Target, a DUF4160 domain-containing protein from Pseudomonadota: MHKNLSIPTIHRFANMTIRVNVPDHRPPHVHVVMSDLRDAFVDLATLAMTSRTLRASDITDALIWIEANRAYATQIFTECNP

Starting antibody Fv: VH: QVQLKQSDAELVKPGASVKISCKASGYTFTDYFMHWVKQKPEQGLDWIGYIYVGKDYTKYNEKFKDKVTLTADKSSSTASMHLNSLTSEDSAVYFCKRDQGGLEYWGQGTTLTVSS VL: DILMTQSHKFMSTSVGDRVSITCKASQDIYTLLAWYQQKPGRSPKVLIYSASTRYTGVPDRFTGSGSGTDFTLTISNVQSEDLTDYFCQQTFAPPFTFGVGTKLELK

Folding the sequences together gives this model.
Amino acid sequence: MHKNLSIPTIHRFANMTIRVNVPDHRPPHVHVVMSDLRDAFVDLATLAMTSRTLRASDITDALIWIEANRAYATQIFTECNP
Amino acid sequence: QVQLKQSDAELVKPGASVKISCKASGYTFTDYFMHWVKQKPEQGLDWIGYIYVGKDYTKYNEKFKDKVTLTADKSSSTASMHLNSLTSEDSAVYFCKRDQGGLEYWGQGTTLTVSS
Amino acid sequence: DILMTQSHKFMSTSVGDRVSITCKASQDIYTLLAWYQQKPGRSPKVLIYSASTRYTGVPDRFTGSGSGTDFTLTISNVQSEDLTDYFCQQTFAPPFTFGVGTKLELK
Repeated sequence: MHKNLSIPTIHRFANMTIRVNVPDHRPPHVHVVMSDLRDAFVDLATLAMTSRTLRASDITDALIWIEANRAYATQIFTECNP
Repeated sequence: QVQLKQSDAELVKPGASVKISCKASGYTFTDYFMHWVKQKPEQGLDWIGYIYVGKDYTKYNEKFKDKVTLTADKSSSTASMHLNSLTSEDSAVYFCKRDQGGLEYWGQGTTLTVSS
Repeated sequence: DILMTQSHKFMSTSVGDRVSITCKASQDIYTLLAWYQQKPGRSPKVLIYSASTRYTGVPDRFTGSGSGTDFTLTISNVQSEDLTDYFCQQTFAPPFTFGVGTKLELK
């Protein structure tokens, strides 16, 4: 249960990645991680963004990708977090 | 505080075009998707499409892709839906809506009547 | 397109009753489903998102349940203001389709 598991990256941009955390008890969500390691949570049901350091304008391309690929991201989250 | 105010009802002739607007206030307009929804009398709701205002990215329901064009004017915080080649099938109430963070905001609706 | 089926266009109930409105998706949508209430002449109002999460300010008598393809909106202790239209919408994949609605009427 507390193994050193790989965190699946489900999409890459030049300056950021979209990842699924494992494990997690929350509703389906993904993480957007910038090349400088700033990060944000994005809820897959509502597209609500939570970050201490990032604003929506910083991750626009990720938000567009997540919206367009909500089905895929939800499937990956669910497979990783049954 | 978040408000979406839509343009007034329209009565138009078949074959014409119309623009329905949705003026946003109380939030950062460029950070959100704006969706459009059609409701015909006595019928359900149809999702038309969205625009992501910050990048002018649009996605359309294939059912509407040849009927509808979605735009946004950042300087006036106004999203617009252009409907072309109007027929009686386009008579409906049209809503703009914004989602965020488990919250949902709807415009008041704009009634379009296409009548010969 | 994902078809959303509400099997009953009309349902009759009485104030104080418990009623359940159903919605079925043509494929697995996990929990990405919303329930809306709409009164005549008004915009839809979201009651439930993510299948079971109640929006702030929505009374506790509204409960959402289900996952996958079968979803239920349950209204306990029905009030007179609840006698109106209810729609489901899948928020899983575009086009984000709606059910045709269920009208809740006084018995």

The site combines helical surface between Ala56 and Thr78, a strand-and-loop stretch from Asp43 to Met49, and loop residues Pro27 and Pro28. Numbering is sequential along each chain. Binder residues carry VH or VL; all others are the target's. Every structure and outcome here is computed, not measured in a laboratory. Each round is compared with the working design, the best so far.

Problem: VH Phe33 contacts Leu47 and Glu67, VH Tyr50 meets Glu67, VL Tyr30 covers Thr74, Gln75 and Thr78, and the VL Thr91 backbone hydrogen-bonds to Arg70. Is the variant with VH F33Y and Y50H plus VL Y30W and T91I predicted to bind more strongly?

Solution: No, it appears to bind far more weakly. No reliable pose emerges, so no single replacement can be blamed.

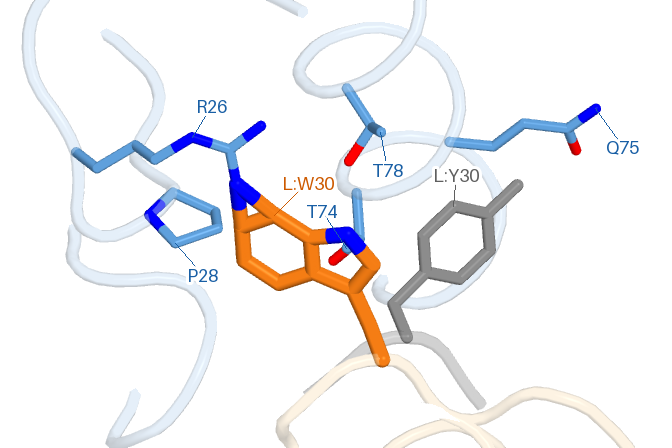
VL Y30W near Thr74, Gln75 and Thr78, with the old side chain gray, the new orange and the target's residues blue. Only one of the repeated predictions is pictured each time, with dashes for its possible hydrogen bonds; the text follows the consensus of the predictions, so the two can differ.

Problem: VH Asp31 rests on Ala56, VH Tyr57 rests on Ile64, and VH Gln100 grazes Thr46. How do VH D31I, Y57V and Q100T change predicted affinity?

Solution: They probably lower it greatly. The model cannot place this variant with confidence, leaving the cause open.

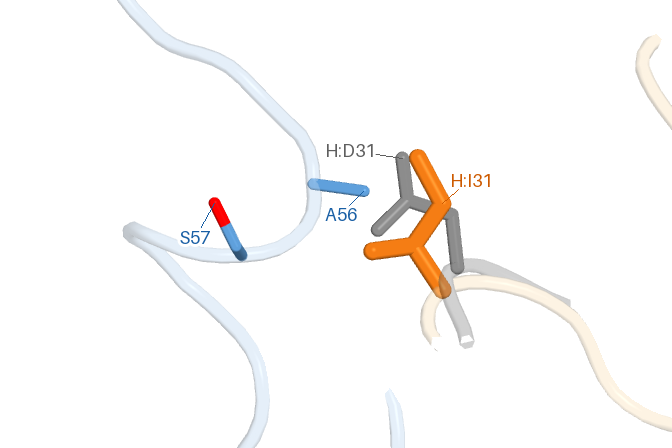
VH D31I, overlaid on the earlier pose, with Ala56 and Ser57.

Problem: VL Phe96 lies against Glu67. What happens to predicted binding with VL F96Y?

Solution: It probably improves greatly, and this becomes the working design. VL Tyr96 keeps the packing and hydrogen-bonds to Glu67's side chain and backbone. VH Tyr50 also bonds to Glu67, and VH Lys59 reaches Ala68. The added hydroxyl likely satisfies polar groups that phenylalanine could only cover.

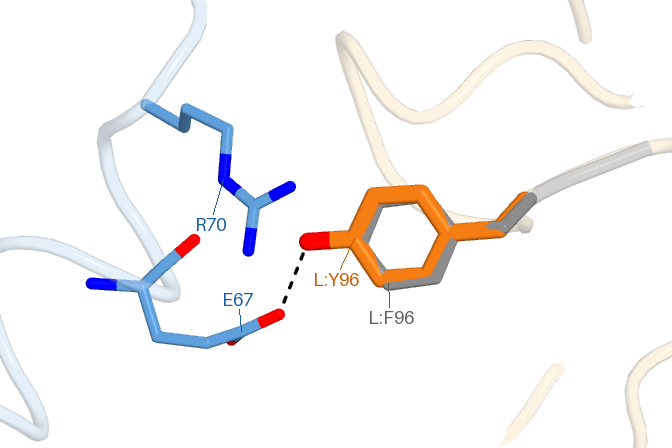
VL F96Y with Glu67 and Arg70.

Problem: VH Lys55 lies along Thr60 and Ile64 and forms a salt bridge with Asp61. Does VH K55D leave predicted binding unchanged?

Solution: No, it falls sharply. The aspartate still touches Thr60 and Ile64 but puts negative charge beside Asp61. Attraction has presumably become repulsion.

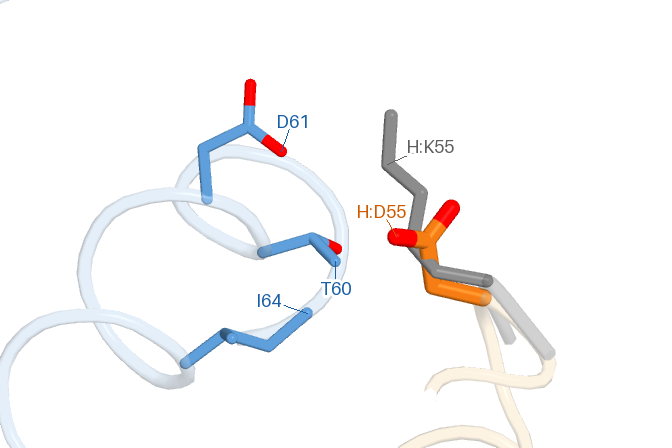
VH K55D with Thr60, Asp61 and Ile64.

Problem: VH Phe33 touches Leu47, Ile64 and Glu67, VH Tyr57 meets Ile64, VH Gly102 skims Thr46, and VL Leu32 contacts Ala45, Arg70 and Thr74. Is the variant with VH F33L, Y57A and G102T plus VL L32I predicted to bind more strongly?

Solution: No, it appears to bind more weakly. The pose shifts: VH Leu33 loses Leu47, VH Ala57 loses Ile64, VL Ile32 loses Thr74, and VH Tyr50 leaves Glu67. Reduced packing plausibly contributes.

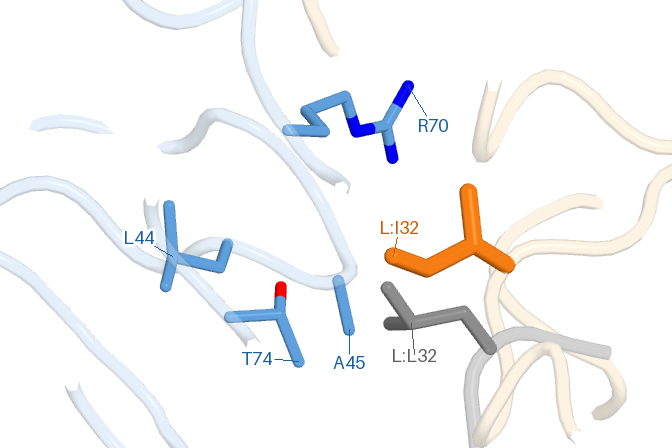
VL L32I with Leu44, Ala45, Arg70 and Thr74.

Problem: VH Tyr50 bonds to Glu67, VH Tyr57 covers Ile64, and VL Leu32 meets Ala45, Arg70 and Thr74. How do VH Y50T and Y57T plus VL L32Y change predicted affinity?

Solution: They probably leave it about unchanged, and the working design stays. The threonines give up most of their predecessors' contact, while VL Tyr32 adds Leu44 and a hydrogen bond to Thr74. Gains may offset losses.

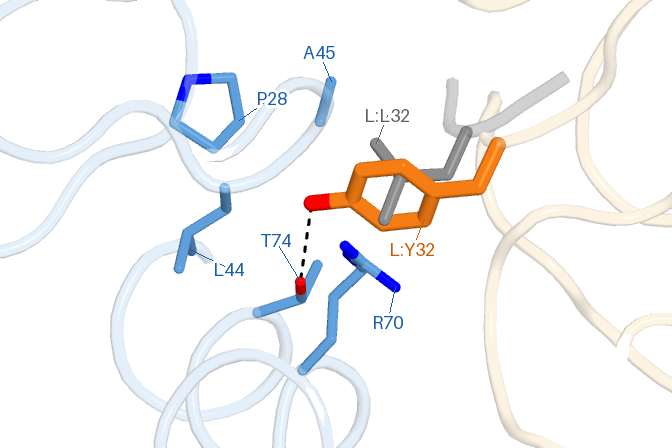
VL L32Y with Leu44, Ala45, Arg70 and Thr74.

Problem: VH Tyr52 covers Thr60 and Ile64, VH Tyr57 shares Ile64, and VL Tyr96 bonds to Glu67. What happens to predicted binding with VH Y52D and Y57W plus VL Y96H?

Solution: It probably deteriorates badly, and no dependable pose is found. Charge beside the greasy Ile64 or loss of the VL Tyr96 hydroxyl might be responsible.

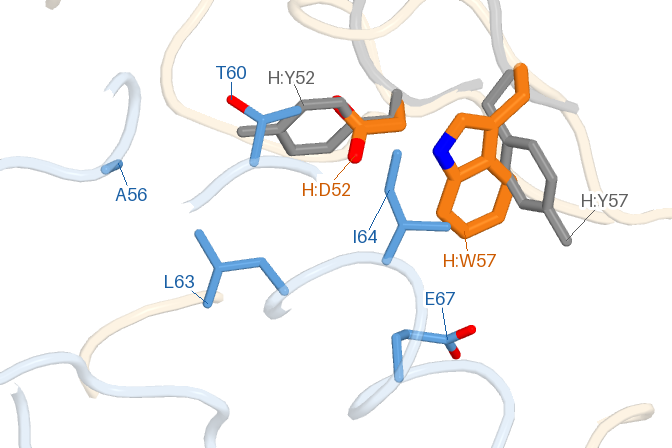
VH Y52D and Y57W, overlaid on the earlier pose, with Thr60, Ile64 and Glu67.

Problem: VH Tyr50 bonds to Glu67, while VH Asp99 and VH Gly102 only brush Thr46. Do VH Y50F, D99E and G102N leave predicted binding unchanged?

Solution: Yes, roughly, so none is kept. VH Phe50 retains packing without the hydrogen bond, VH Glu99 forms a salt bridge with Arg70, and VH Tyr57 and VH Lys59 engage Glu67. The VH Tyr50 hydroxyl seems dispensable when other polar contacts compensate.

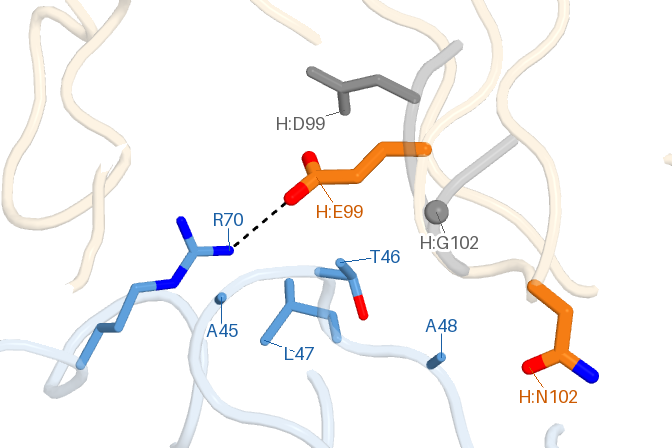
VH D99E and G102N with Thr46, Ala48 and Arg70.

Problem: VH Asp31 touches Ala56, VH Tyr52 lies over Thr60 and Ile64, and VL Tyr30 spans Thr74, Gln75 and Thr78. Is the variant with VH D31A and Y52I plus VL Y30R predicted to bind more strongly?

Solution: No, it appears far weaker, with no trustworthy pose. Removing aromatic rings from both ends of the helical surface may cost too much packing.

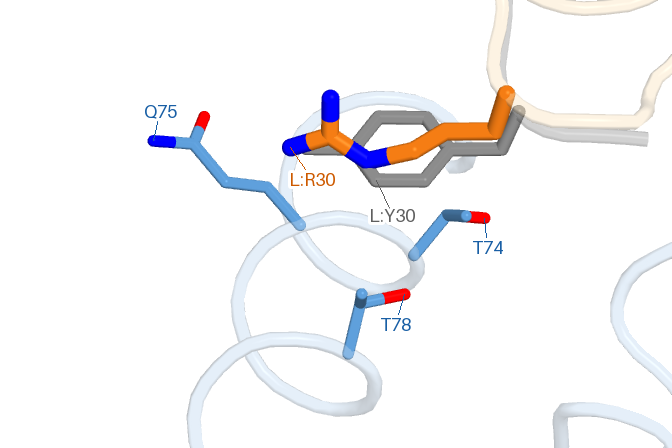
VL Y30R, overlaid on the earlier pose, with Thr74, Gln75 and Thr78.

Problem: VH Gly101 makes a backbone-to-backbone hydrogen bond with Thr46. How does VH G101V change predicted affinity?

Solution: It probably lowers it. The bond disappears, and valine only grazes Ala45 and Thr46. Glycine's small size and flexibility likely let the loop approach closely.

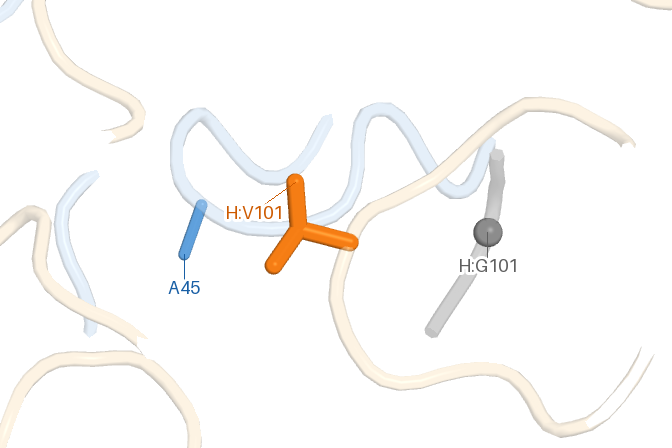
VH G101V beside Ala45, with the old binder overlaid on the new pose.

Problem: VH Phe33 contacts Leu47, Ile64 and Glu67, VH Lys59 touches Ala68, VL Leu32 meets Ala45, Arg70 and Thr74, and the VL Thr91 backbone bonds to Arg70. What happens to predicted binding with VH F33N and K59Y plus VL L32I and T91W?

Solution: It probably deteriorates severely. The pose is uncertain, though lost hydrophobic contact at VH 33 or crowding at VL 91 is conceivable.

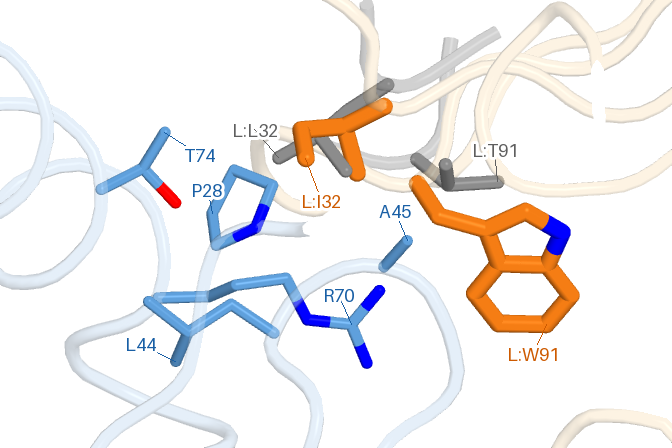
VL L32I and T91W with Ala45, Arg70 and Thr74.

Problem: VH Phe33 and VL Tyr96 both meet Glu67, and VL Leu32 sits against Ala45, Arg70 and Thr74. Do VH F33L plus VL L32D and Y96W leave predicted binding unchanged?

Solution: No, it drops steeply, and no convincing complex forms. Burying aspartate in leucine's place could be costly, but the other replacements are equally open to suspicion.

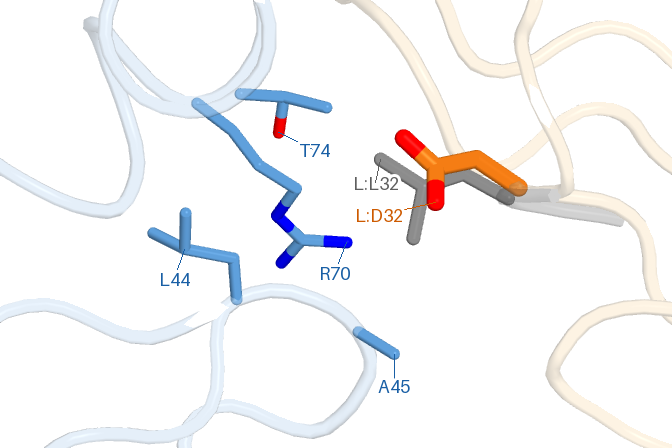
VL L32D, overlaid on the earlier pose, with Leu44, Ala45, Arg70 and Thr74.

Problem: VH Asp99 skims Thr46, and the VL Thr91 backbone bonds to Arg70. VL Phe92 touches Thr74 and bonds backbone to backbone with Ala71, which VL Ala93 grazes. Is the variant with VH D99P plus VL T91N, F92Y and A93N predicted to bind more strongly?

Solution: Yes, it appears to, and all four are carried forward. VL Asn91 keeps the Arg70 bond, while VL Tyr92 keeps its packing and trades the backbone bond for one to Gln75. VH Lys59 forms a salt bridge with Glu67, and the VH Gln100 backbone bonds to Thr46. These polar contacts may explain the gain, which belongs to the set.

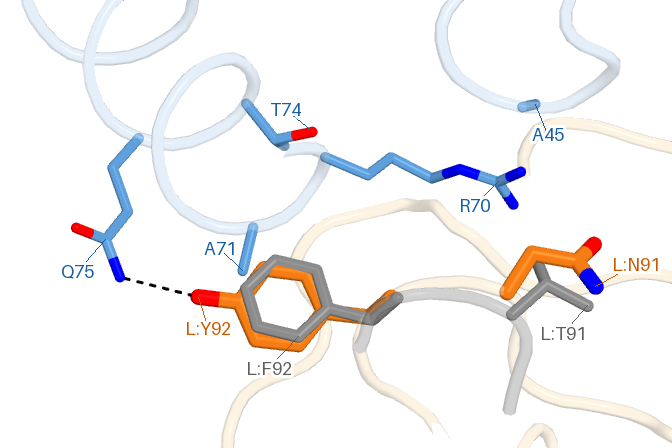
VL F92Y and T91N with Arg70, Ala71, Thr74 and Gln75.

Problem: VH Tyr52 covers Thr60 and Ile64, VH Tyr57 also meets Ile64, and framework residue VL Tyr49 rests on Thr46. How do VH Y52F and Y57V plus VL Y49S change predicted affinity?

Solution: They probably raise it, and all three join the working design. VH Phe52 and VH Val57 preserve the packing, VL Ser49 scarcely reaches Thr46, and VL Leu32 gains Leu44. Nonpolar side chains may suit Ile64, though the contacts explain little. VH Y57V also appeared in round two, so it was probably not harmful on its own.

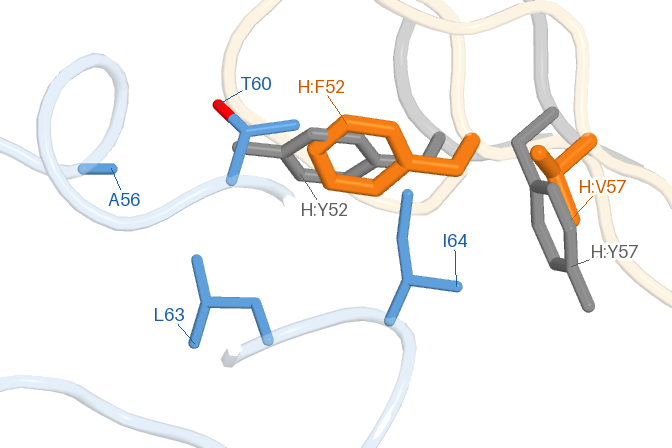
VH Y52F and Y57V with Thr60, Leu63 and Ile64.

Problem: VH Gly101 brushes Ala48, and VL Thr31 brushes Pro28. VL Tyr92 covers Ala71 and Thr74 and bonds to Gln75, while VL Tyr96 bonds to Glu67. What happens to predicted binding with VH G101D plus VL T31H, Y92S and Y96W?

Solution: It probably deteriorates greatly. VL His31 meets Pro28 and VL Trp96 still bonds to Glu67, but VL Ser92 retains only a backbone bond to Ala71, and the VH Lys59 salt bridge goes. These losses, and perhaps a side chain at VH 101, seem to outweigh the gains.

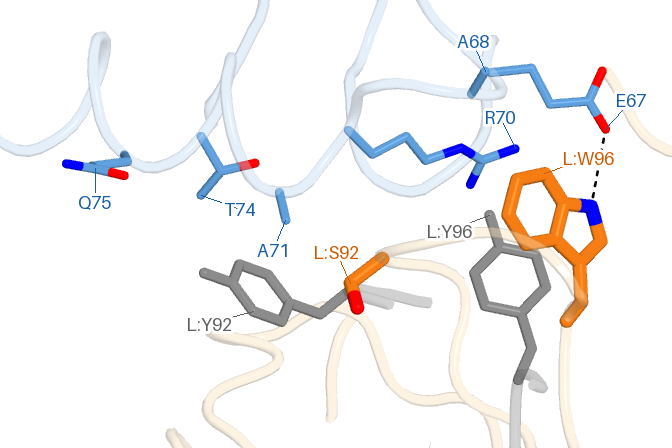
VL Y92S and Y96W with Glu67, Ala71, Thr74 and Gln75.

Problem: VL Tyr30 spans Thr74, Gln75 and Thr78, VL Leu32 contacts Leu44, Ala45, Arg70 and Thr74, and VL Tyr55 grazes Thr46. Do VL Y30V, L32Y and Y55R leave predicted binding unchanged?

Solution: No, it falls sharply. VL Val30 reaches only Thr74, VL Arg55 makes no lasting contact, and the bonds from VH Lys59, VH Gln100 and VL Tyr92 vanish. VL Tyr32 bonds to Thr74 as in round six, where it was tolerated, so the missing ring at VL 30 is a likelier cause.

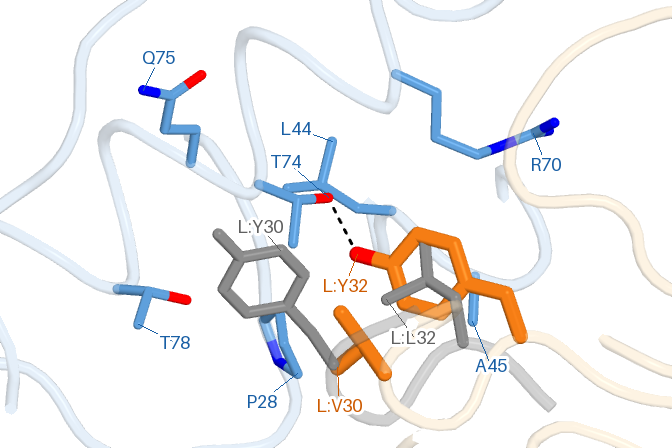
VL L32Y and Y30V with Leu44, Arg70, Thr74, Gln75 and Thr78.

The best design comes from round fourteen and is predicted to bind far better than the start. It carries VH Y52F, Y57V and D99P, and VL Y49S, T91N, F92Y, A93N and F96Y.

Final design: VH: QVQLKQSDAELVKPGASVKISCKASGYTFTDYFMHWVKQKPEQGLDWIGYIFVGKDVTKYNEKFKDKVTLTADKSSSTASMHLNSLTSEDSAVYFCKRPQGGLEYWGQGTTLTVSS VL: DILMTQSHKFMSTSVGDRVSITCKASQDIYTLLAWYQQKPGRSPKVLISSASTRYTGVPDRFTGSGSGTDFTLTISNVQSEDLTDYFCQQNYNPPYTFGVGTKLELK

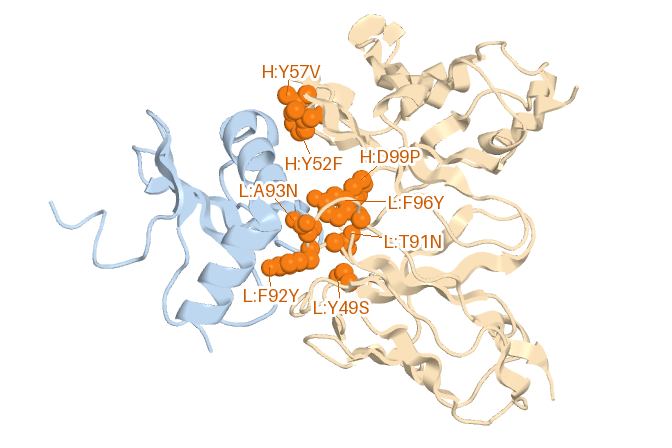
The final complex, with the target pale blue, the binder pale orange and the replaced side chains as orange spheres.

What does this target want? The predictions favor polar partners around Glu67, above all tyrosine at VL 96, supported by VH Tyr50 and VH Lys59. They favor positive charge at VH 55 facing Asp61, and nonpolar cover for Ile64 from an aromatic ring at VH 52 and a side chain such as valine at VH 57. The best design also places VH Phe33 against Leu47, VL Leu32 against Leu44 and Ala45, and tyrosines at VL 30 and 92 along Ala71 to Thr78, with backbone bonds from VH 100 to Thr46 and VL 91 to Arg70.

The clearest things to avoid are negative charge at VH 55 and bulk in place of VH Gly101. Replacing VH Phe33, VL Tyr30 or VL Tyr96 also always accompanies weaker predicted binding, though that evidence comes only from combined replacements.